User: The target is a GAF domain-containing protein from Methylobacteriaceae.

Target sequence: MSDDGLEPEHRWERTGERFAAARSLDDVVSVLRQSARRLIGADGVAVVLREDGCCHYVAEDAIEPLWKGQRFPLEACVSGWAMLNDETVVVPDVTLDPRVPVAPYRNKSISSLVMVPVGSPEPVAALGAYWCALVFLDEATVFRAEALARQAGDALDRIRTGAATRTNAARERSPQDHVQHAGG

Starting minibinder sequence: MSGKYPIKYSAENVFKKEYEKEDIKEVLKKIAEKYDVEIYLVENDDGKLVEEIVIEIPEDAKNVLEKIEELEKKSEEIIKEVLEELEKR

Folding the sequences together gives this model.
């Protein structure tokens, strides 16, 4: 659902309402995908889930394709680093930061990024924001990304707690394993 | 509610001149009291270089998104007053 045409302050409020109304992981991912890029002012965003020792890039909204649908080892991507350390990663220049793997960025027009863990203190997801130019990643930009990630984490905690009270038989997940060498 | 929302500033971006660390701490304490917030410095491992200024504004997490522009303006005003106060010394 697009927020085009709303005043900036109404977009923030609407996003908060969408998080409050979220009933599933997919809902939370959808809120981030639909809202985060414009609210942060990035050229692209990605939503990454922590799954079985991997970063699963499940959603994106970007001017150029990112890594949607791909899985990478936690220790081979910036999103994994952020989640493992429960720490926001600010990268003004991707070519100068040793935490950024070379191969997955070789064919991307990405120059700068911010990666924020979701679900502290044991992050279950990450929100990535990317720019195709070298930008000054000022405090307001990082603050906005962190505010969104915090609200997403709170929504996921609420949903998880509600799911635990519904006591159901264990579910089997699809055995799909497309782990890449390194990712973004 | 007892929420505190941290807003972090790079000391390198804020302080365009060299200031004495004791002057910075004294000004931060004064301004933090004025705005009823907590402000502190984050130093490097050996304590010789100030890396960040952190402003913790009392605000419940549930309200942050709807108040995000207000929180940004408040933190910017606080930083501006810190710099103005340092220039008086």
């Amino acid at each position: 659902m697009s927020d085009d045409g709303l005043e900036p302050e109404h977009r923030w409020e609407r996003t908060g309402e969408r998080f409050a109304a979220a009933r599933s992981l997919d809902d939370v991912v959808s809120v981030l995908r639909q809202s985060a890029r414009r609210l942060i002012g990035a050229d692209g965003v990605a939503v990454v889930l922590r799954e079985d020792g991997c970063c699963h890039y499940v959603a994106e909204d970007a001017i150029e394709p990112l890594w949607k649908g791909q899985r990478f080892p936690l220790e081979a991507c910036v999103s994994g680093w952020a989640m493992l350390n429960d720490e926001t990663v600010v990268v003004p220049d991707v070519t100068l930061d040793p935490r950024v793997p070379v191969a997955p960025y070789r064919n991307k027009s990405i120059s700068s990024l911010v990666m924020v863990p979701v679900g502290s203190p044991e992050p279950v997801a990450a929100l990535g924001a990317y720019w195709c130019a070298l930008v000054f990643l000022d405090e307001a930009t990082v603050f906005r990304a962190e505010a969104l990630a915090r609200q997403a984490g709170d929504a996921l905690d609420r949903i998880r707690t509600g799911a635990a009270t519904r006591t159901n038989a264990a579910r089997e997940r699809s055995p799909q394993d497309h782990v890449q060498h390194a990712g973004g | 509610m007892s929420g505190k929302y941290p807003i972090k500033y790079s000391a390198e971006n804020v302080f365009k001149k060299e200031y004495e660390k004791e002057d910075i701490k004294e000004v931060l304490k004064k301004i933090a009291e004025k705005y009823d917030v907590e402000i502190y410095l984050v130093e490097n491992d050996d304590g010789k270089l100030v890396e960040e200024i952190v402003i913790e504004i009392p605000e419940d997490a549930k309200n942050v998104l709807e108040k995000i522009e207000e929180l940004e303006k408040k933190s910017e005003e606080i930083i501006k007053e810190v710099l103005e106060e340092l220039e008086k010394r």

Reply: All structures and effects on binding described here are computed predictions, not measurements.

User: With the starting binder as the baseline, what is the net effect of L65→V?

Reply: A predicted loss in binding. L65, on the binder's second helix, nestles among the target's W12, T15, F19, A147, L148 and Q151. With valine, the model finds no reliable way to dock the binder. The shorter side chain probably underfills this largely hydrophobic pocket, so leucine stays.

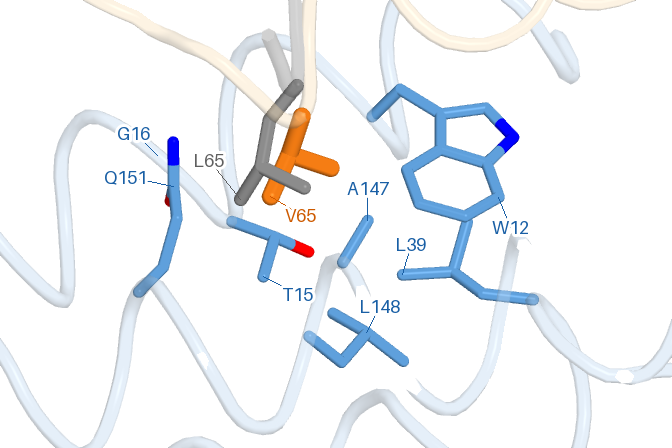
L65→V, with the old side chain in gray, the new one in orange, and target residues including W12, T15 and L148 in blue. Only one of the repeated predictions is pictured each time, with dashes for its possible hydrogen bonds; the text follows the consensus of the predictions, so the two can differ.

User: Does L71→V strengthen or weaken the complex?

Reply: It is predicted to weaken it. L71, on the same helix, rests against the target's F143, and the valine design has no dependable placement. Valine has less reach and suits helices less well, either of which could matter.

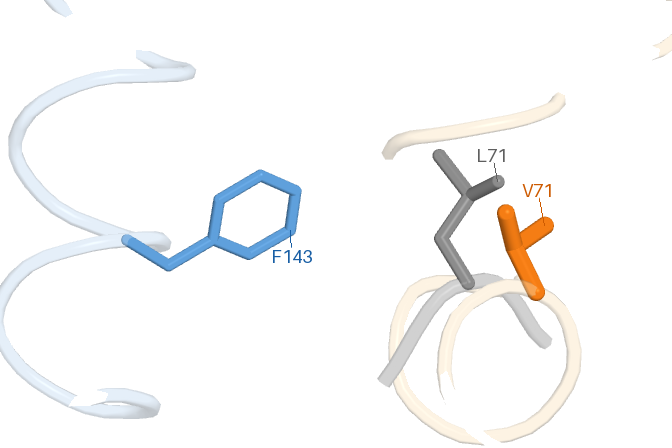
L71→V beside the target's F143.

User: Is a design with E38→D and E66→K a tighter or a looser binder?

Reply: Looser, by prediction. The binder's E38, on its second strand, has no steady target contact, while its E66, on the second helix, lies near the like-charged E13 of the target. Lysine might be expected to ease that repulsion, yet the docking becomes uncertain. The contacts don't explain the loss, and the baseline stands.

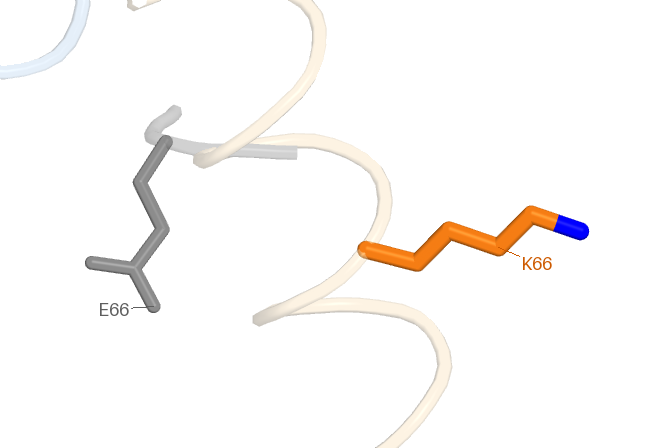
E66→K, overlaid on the earlier pose, with no target residue near enough to show.

User: True or false: E66→K with E77→K would favor binding.

Reply: True, and the predicted gain is large. The binder's K66 now lies against the target's E13, replacing a pairing of like charges with opposite ones. Position 77, further along the binder's helix, has no steady contact before or after. Elsewhere, the binder's K4 gains a backbone hydrogen bond to target R150 and its K8 a salt bridge to target E146, while its Y5 loses a hydrogen bond to the backbone of target A147.

Better charge matching is a plausible cause, but neither change is tested alone, and E66→K also appears in the previous, poorer design. Both carry forward as the new baseline.

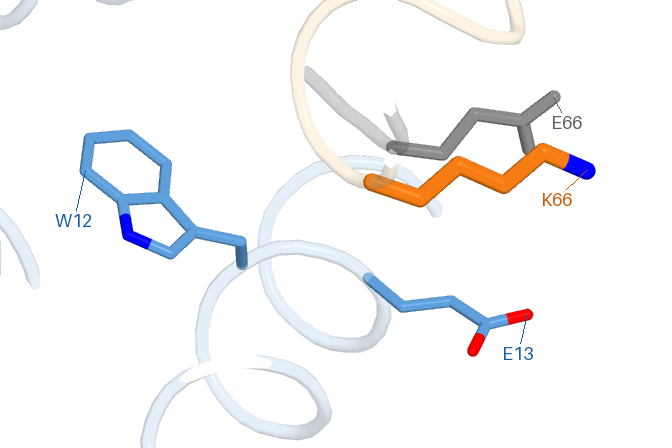
E66→K with the target's W12 and E13.

User: How does Y5→D affect the bound state?

Reply: It is strongly destabilised in the model. Y5, in the binder's opening loop, leans on the target's F143 and R150. Aspartate could in principle pair with the arginine, but no convincing complex emerges, suggesting that the broad aromatic ring matters more here.

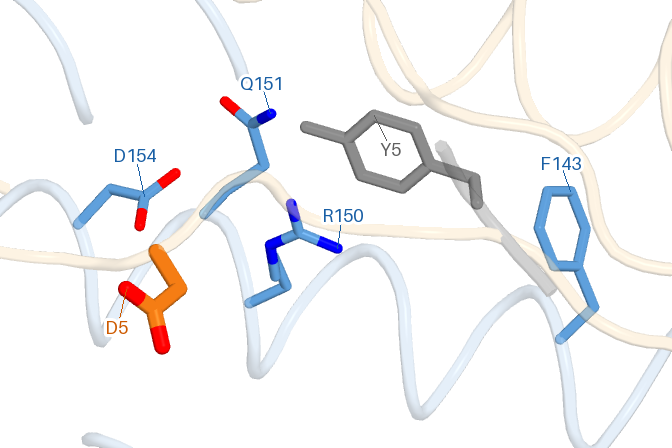
Y5→D, overlaid on the earlier pose, with the target's F143, R150, Q151 and D154.

User: What is the net effect of N13→I?

Reply: A large predicted loss. The binder's N13 sits in a loop against the target's F136, and with isoleucine the docking is unresolved. A hydrophobic residue might seem to suit phenylalanine, but asparagine can adopt loop conformations that isoleucine resists, which may account for the result.

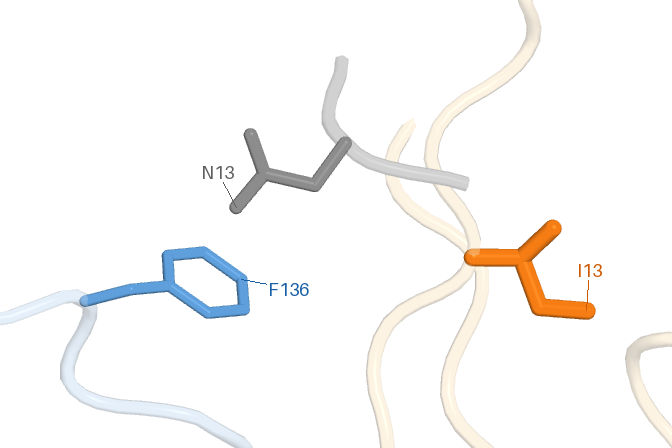
N13→I, overlaid on the earlier pose, beside the target's F136.

User: Does E72→H strengthen or weaken the complex?

Reply: It weakens the modelled complex severely. E72, on the binder's second helix, touches the target's A140 and F143 and forms a salt bridge with its R144. The histidine design cannot be placed with confidence, probably because a mostly neutral ring cannot replace that charge pairing.

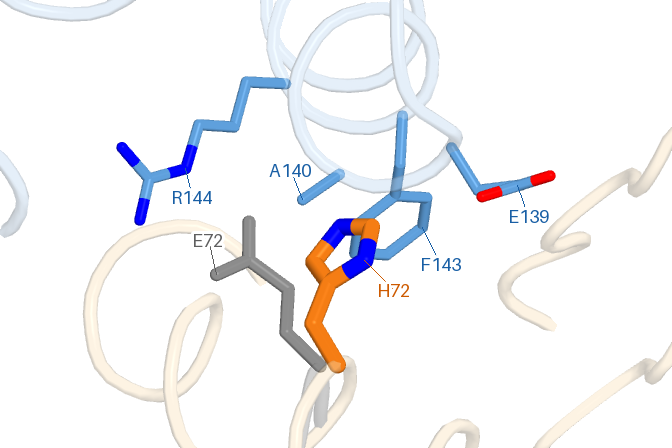
E72→H, overlaid on the earlier pose, with the target's E139, A140, F143 and R144.

User: Does L49→E make a tighter or a looser binder?

Reply: A tighter one, according to the prediction. Position 49 lies in a binder loop, and neither side chain steadily touches the target, so the contacts offer no explanation. Glutamate may simply suit a loop facing water better than leucine does. E49 joins K66 and K77 in the baseline.

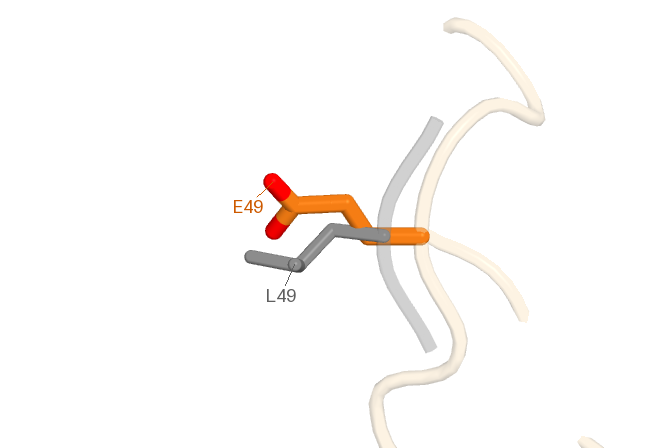
L49→E, with no target residue near enough to show.

User: True or false: I68→K would favor binding.

Reply: False; it is expected to disfavor binding heavily. I68, on the binder's second helix, fits against the target's W12, F143 and R144. With lysine there is no credible docking. It would likely put a positive charge between aromatic rings and next to an arginine.

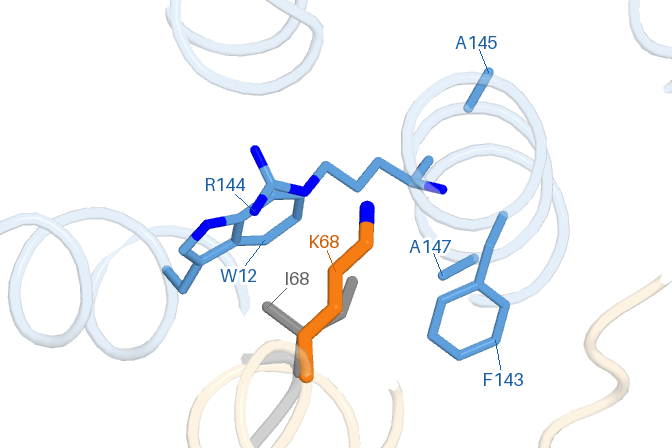
I68→K, overlaid on the earlier pose, with target residues including W12, F143 and R144.

User: How would you characterise the impact of L65→K?

Reply: The predicted bound state is greatly destabilised. The binder gives up the leucine that fills the pocket around the target's W12, F19 and L148, and no longer settles into a clear position. Together with the valine result, this suggests that the pocket needs both nonpolar character and sufficient size.

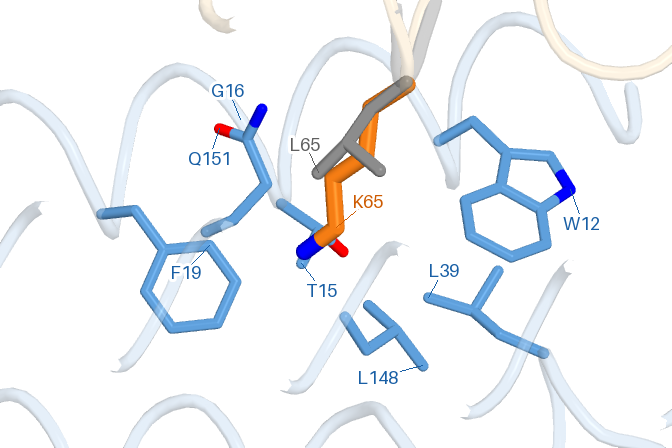
L65→K, overlaid on the earlier pose, with target residues including W12, F19 and L148.

User: What does K8→D do to binding overall?

Reply: It brings a large computed loss. K8, on the binder's first strand, forms a salt bridge with the target's E146, which aspartate would presumably repel. The binder docks differently, with its D8 pairing with the target's R106, so this new salt bridge belongs to a much less favored arrangement.

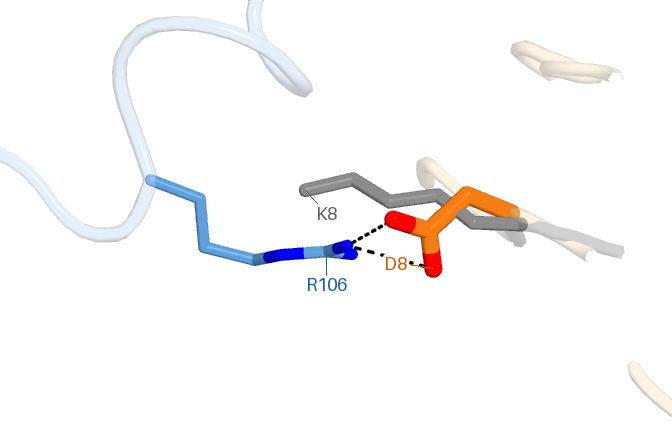
K8→D with the target's R106, the old binder overlaid on the new pose.

User: Do M1→Q and K8→Q together strengthen or weaken the complex?

Reply: They weaken it sharply in the prediction. In the baseline, the binder's M1 rests on target D154 and its K8 pairs with target E146. The binder again shifts, leaving its Q1 without a steady partner and its Q8 against target A103. Losing the positive charge could explain both results at position 8, though here the two changes cannot be separated.

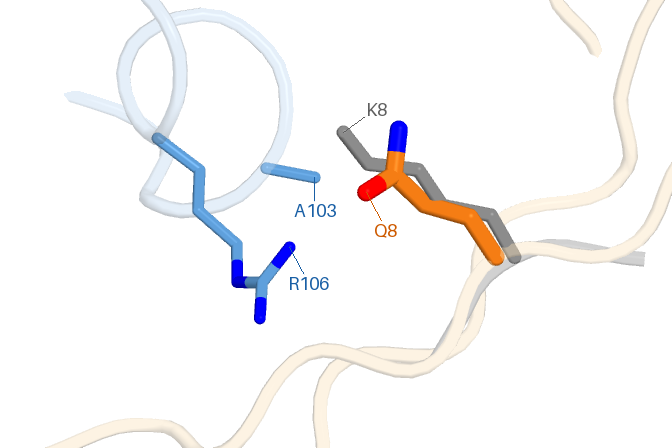
K8→Q with the target's A103 and R106, the old binder overlaid on the new pose.

User: Is the M1→Y design tighter or looser than the baseline?

Reply: Far looser, as modelled. Methionine at the binder's tip lies against the target's D154, whereas tyrosine leaves the whole placement in doubt. A rigid ring may fit less easily than a flexible chain, but this contact hardly explains so large an effect.

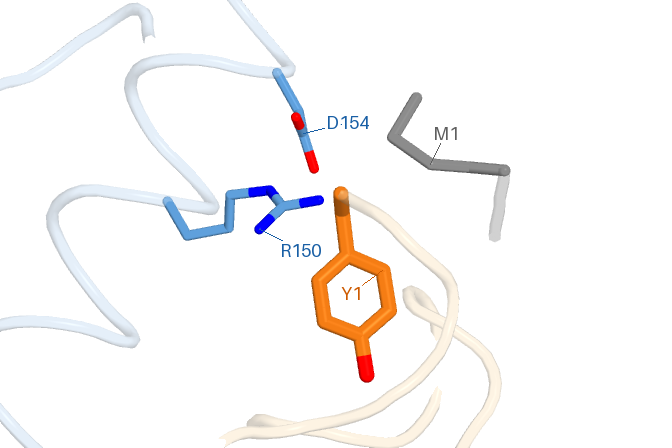
M1→Y, overlaid on the earlier pose, with the target's R150 and D154.

User: True or false: L65→K with K66→E would favor binding.

Reply: False; predicted binding falls steeply, and no reliable complex forms. The binder loses both its leucine in the pocket by target W12 and F19 and its lysine against target E13. L65→K alone is already very damaging, so any added cost of restoring the like charges is unclear.

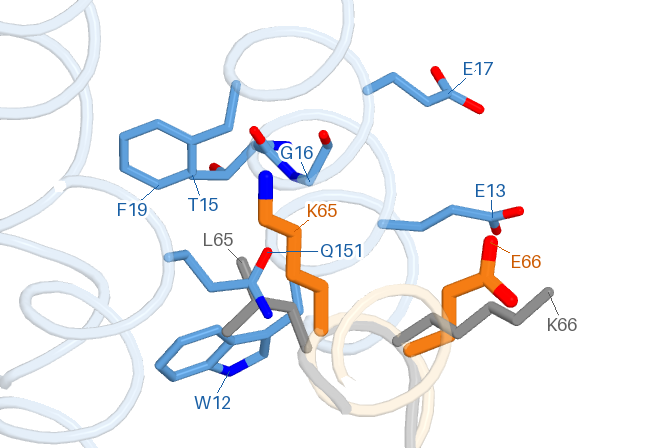
L65→K and K66→E, overlaid on the earlier pose, with target residues including W12, E13 and F19.

User: What is the impact of P6→I with L65→E on the bound state?

Reply: It is predicted to be much less stable. The binder's loop residue P6 only grazes the target's F143 and E146, while its L65 occupies the hydrophobic pocket. With both changed, the docking is uncertain. A charge in that pocket is the likelier cause, given the lysine result, though losing proline's rigidity may contribute.

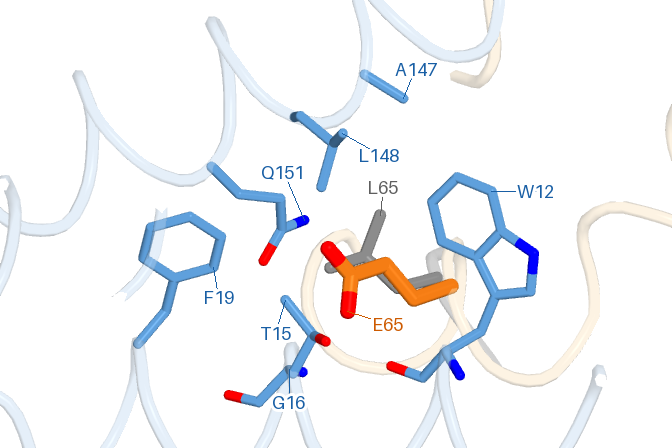
L65→E, overlaid on the earlier pose, with target residues including W12, F19, A147 and L148.

User: Does Y9→L strengthen or weaken the complex?

Reply: It greatly weakens the predicted complex. Y9, on the binder's first strand, lies against the target's E139, and the leucine design finds no clear position. Tyrosine's flat ring and polar tip may suit this charged surface better than a purely aliphatic side chain.

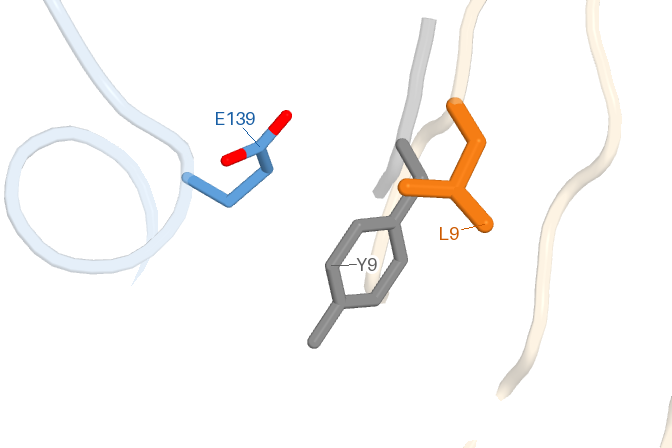
Y9→L, overlaid on the earlier pose, beside the target's E139.

User: Which design is best overall?

Reply: The one carrying L49→E, E66→K and E77→K. It has a confidently modelled interface and is predicted to bind far better than the start.

Its sequence: MSGKYPIKYSAENVFKKEYEKEDIKEVLKKIAEKYDVEIYLVENDDGKEVEEIVIEIPEDAKNVLKKIEELEKKSEKIIKEVLEELEKR

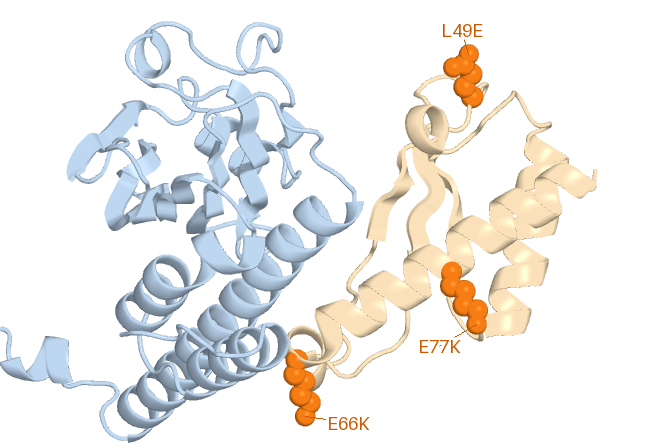
The final complex, with the target in pale blue, the binder in pale orange and the side chains that differ from the start as orange spheres.

User: What does this target want from a binder?

Reply: The predictions favor a hydrophobic core supplied by the binder's second helix: L65 in the pocket around target W12, F19 and L148, I68 against target W12 and F143, and L71 on target F143. The binder's Y5 and I7 also cover that phenylalanine, although I7 is untested.

Around the core, they favor complementary charges, with binder K8 at target E146, binder E72 at target R144 and, less certainly, binder K66 at target E13. They also favor keeping the binder's tyrosines at 5 and 9, along with its M1 and N13. Away from the interface, its E49 helps, while its K77 is supported only in combination with K66.

They disfavor shortening the core leucines, putting charge at binder positions 65 or 68, replacing the two tyrosines with smaller side chains, and breaking either salt bridge.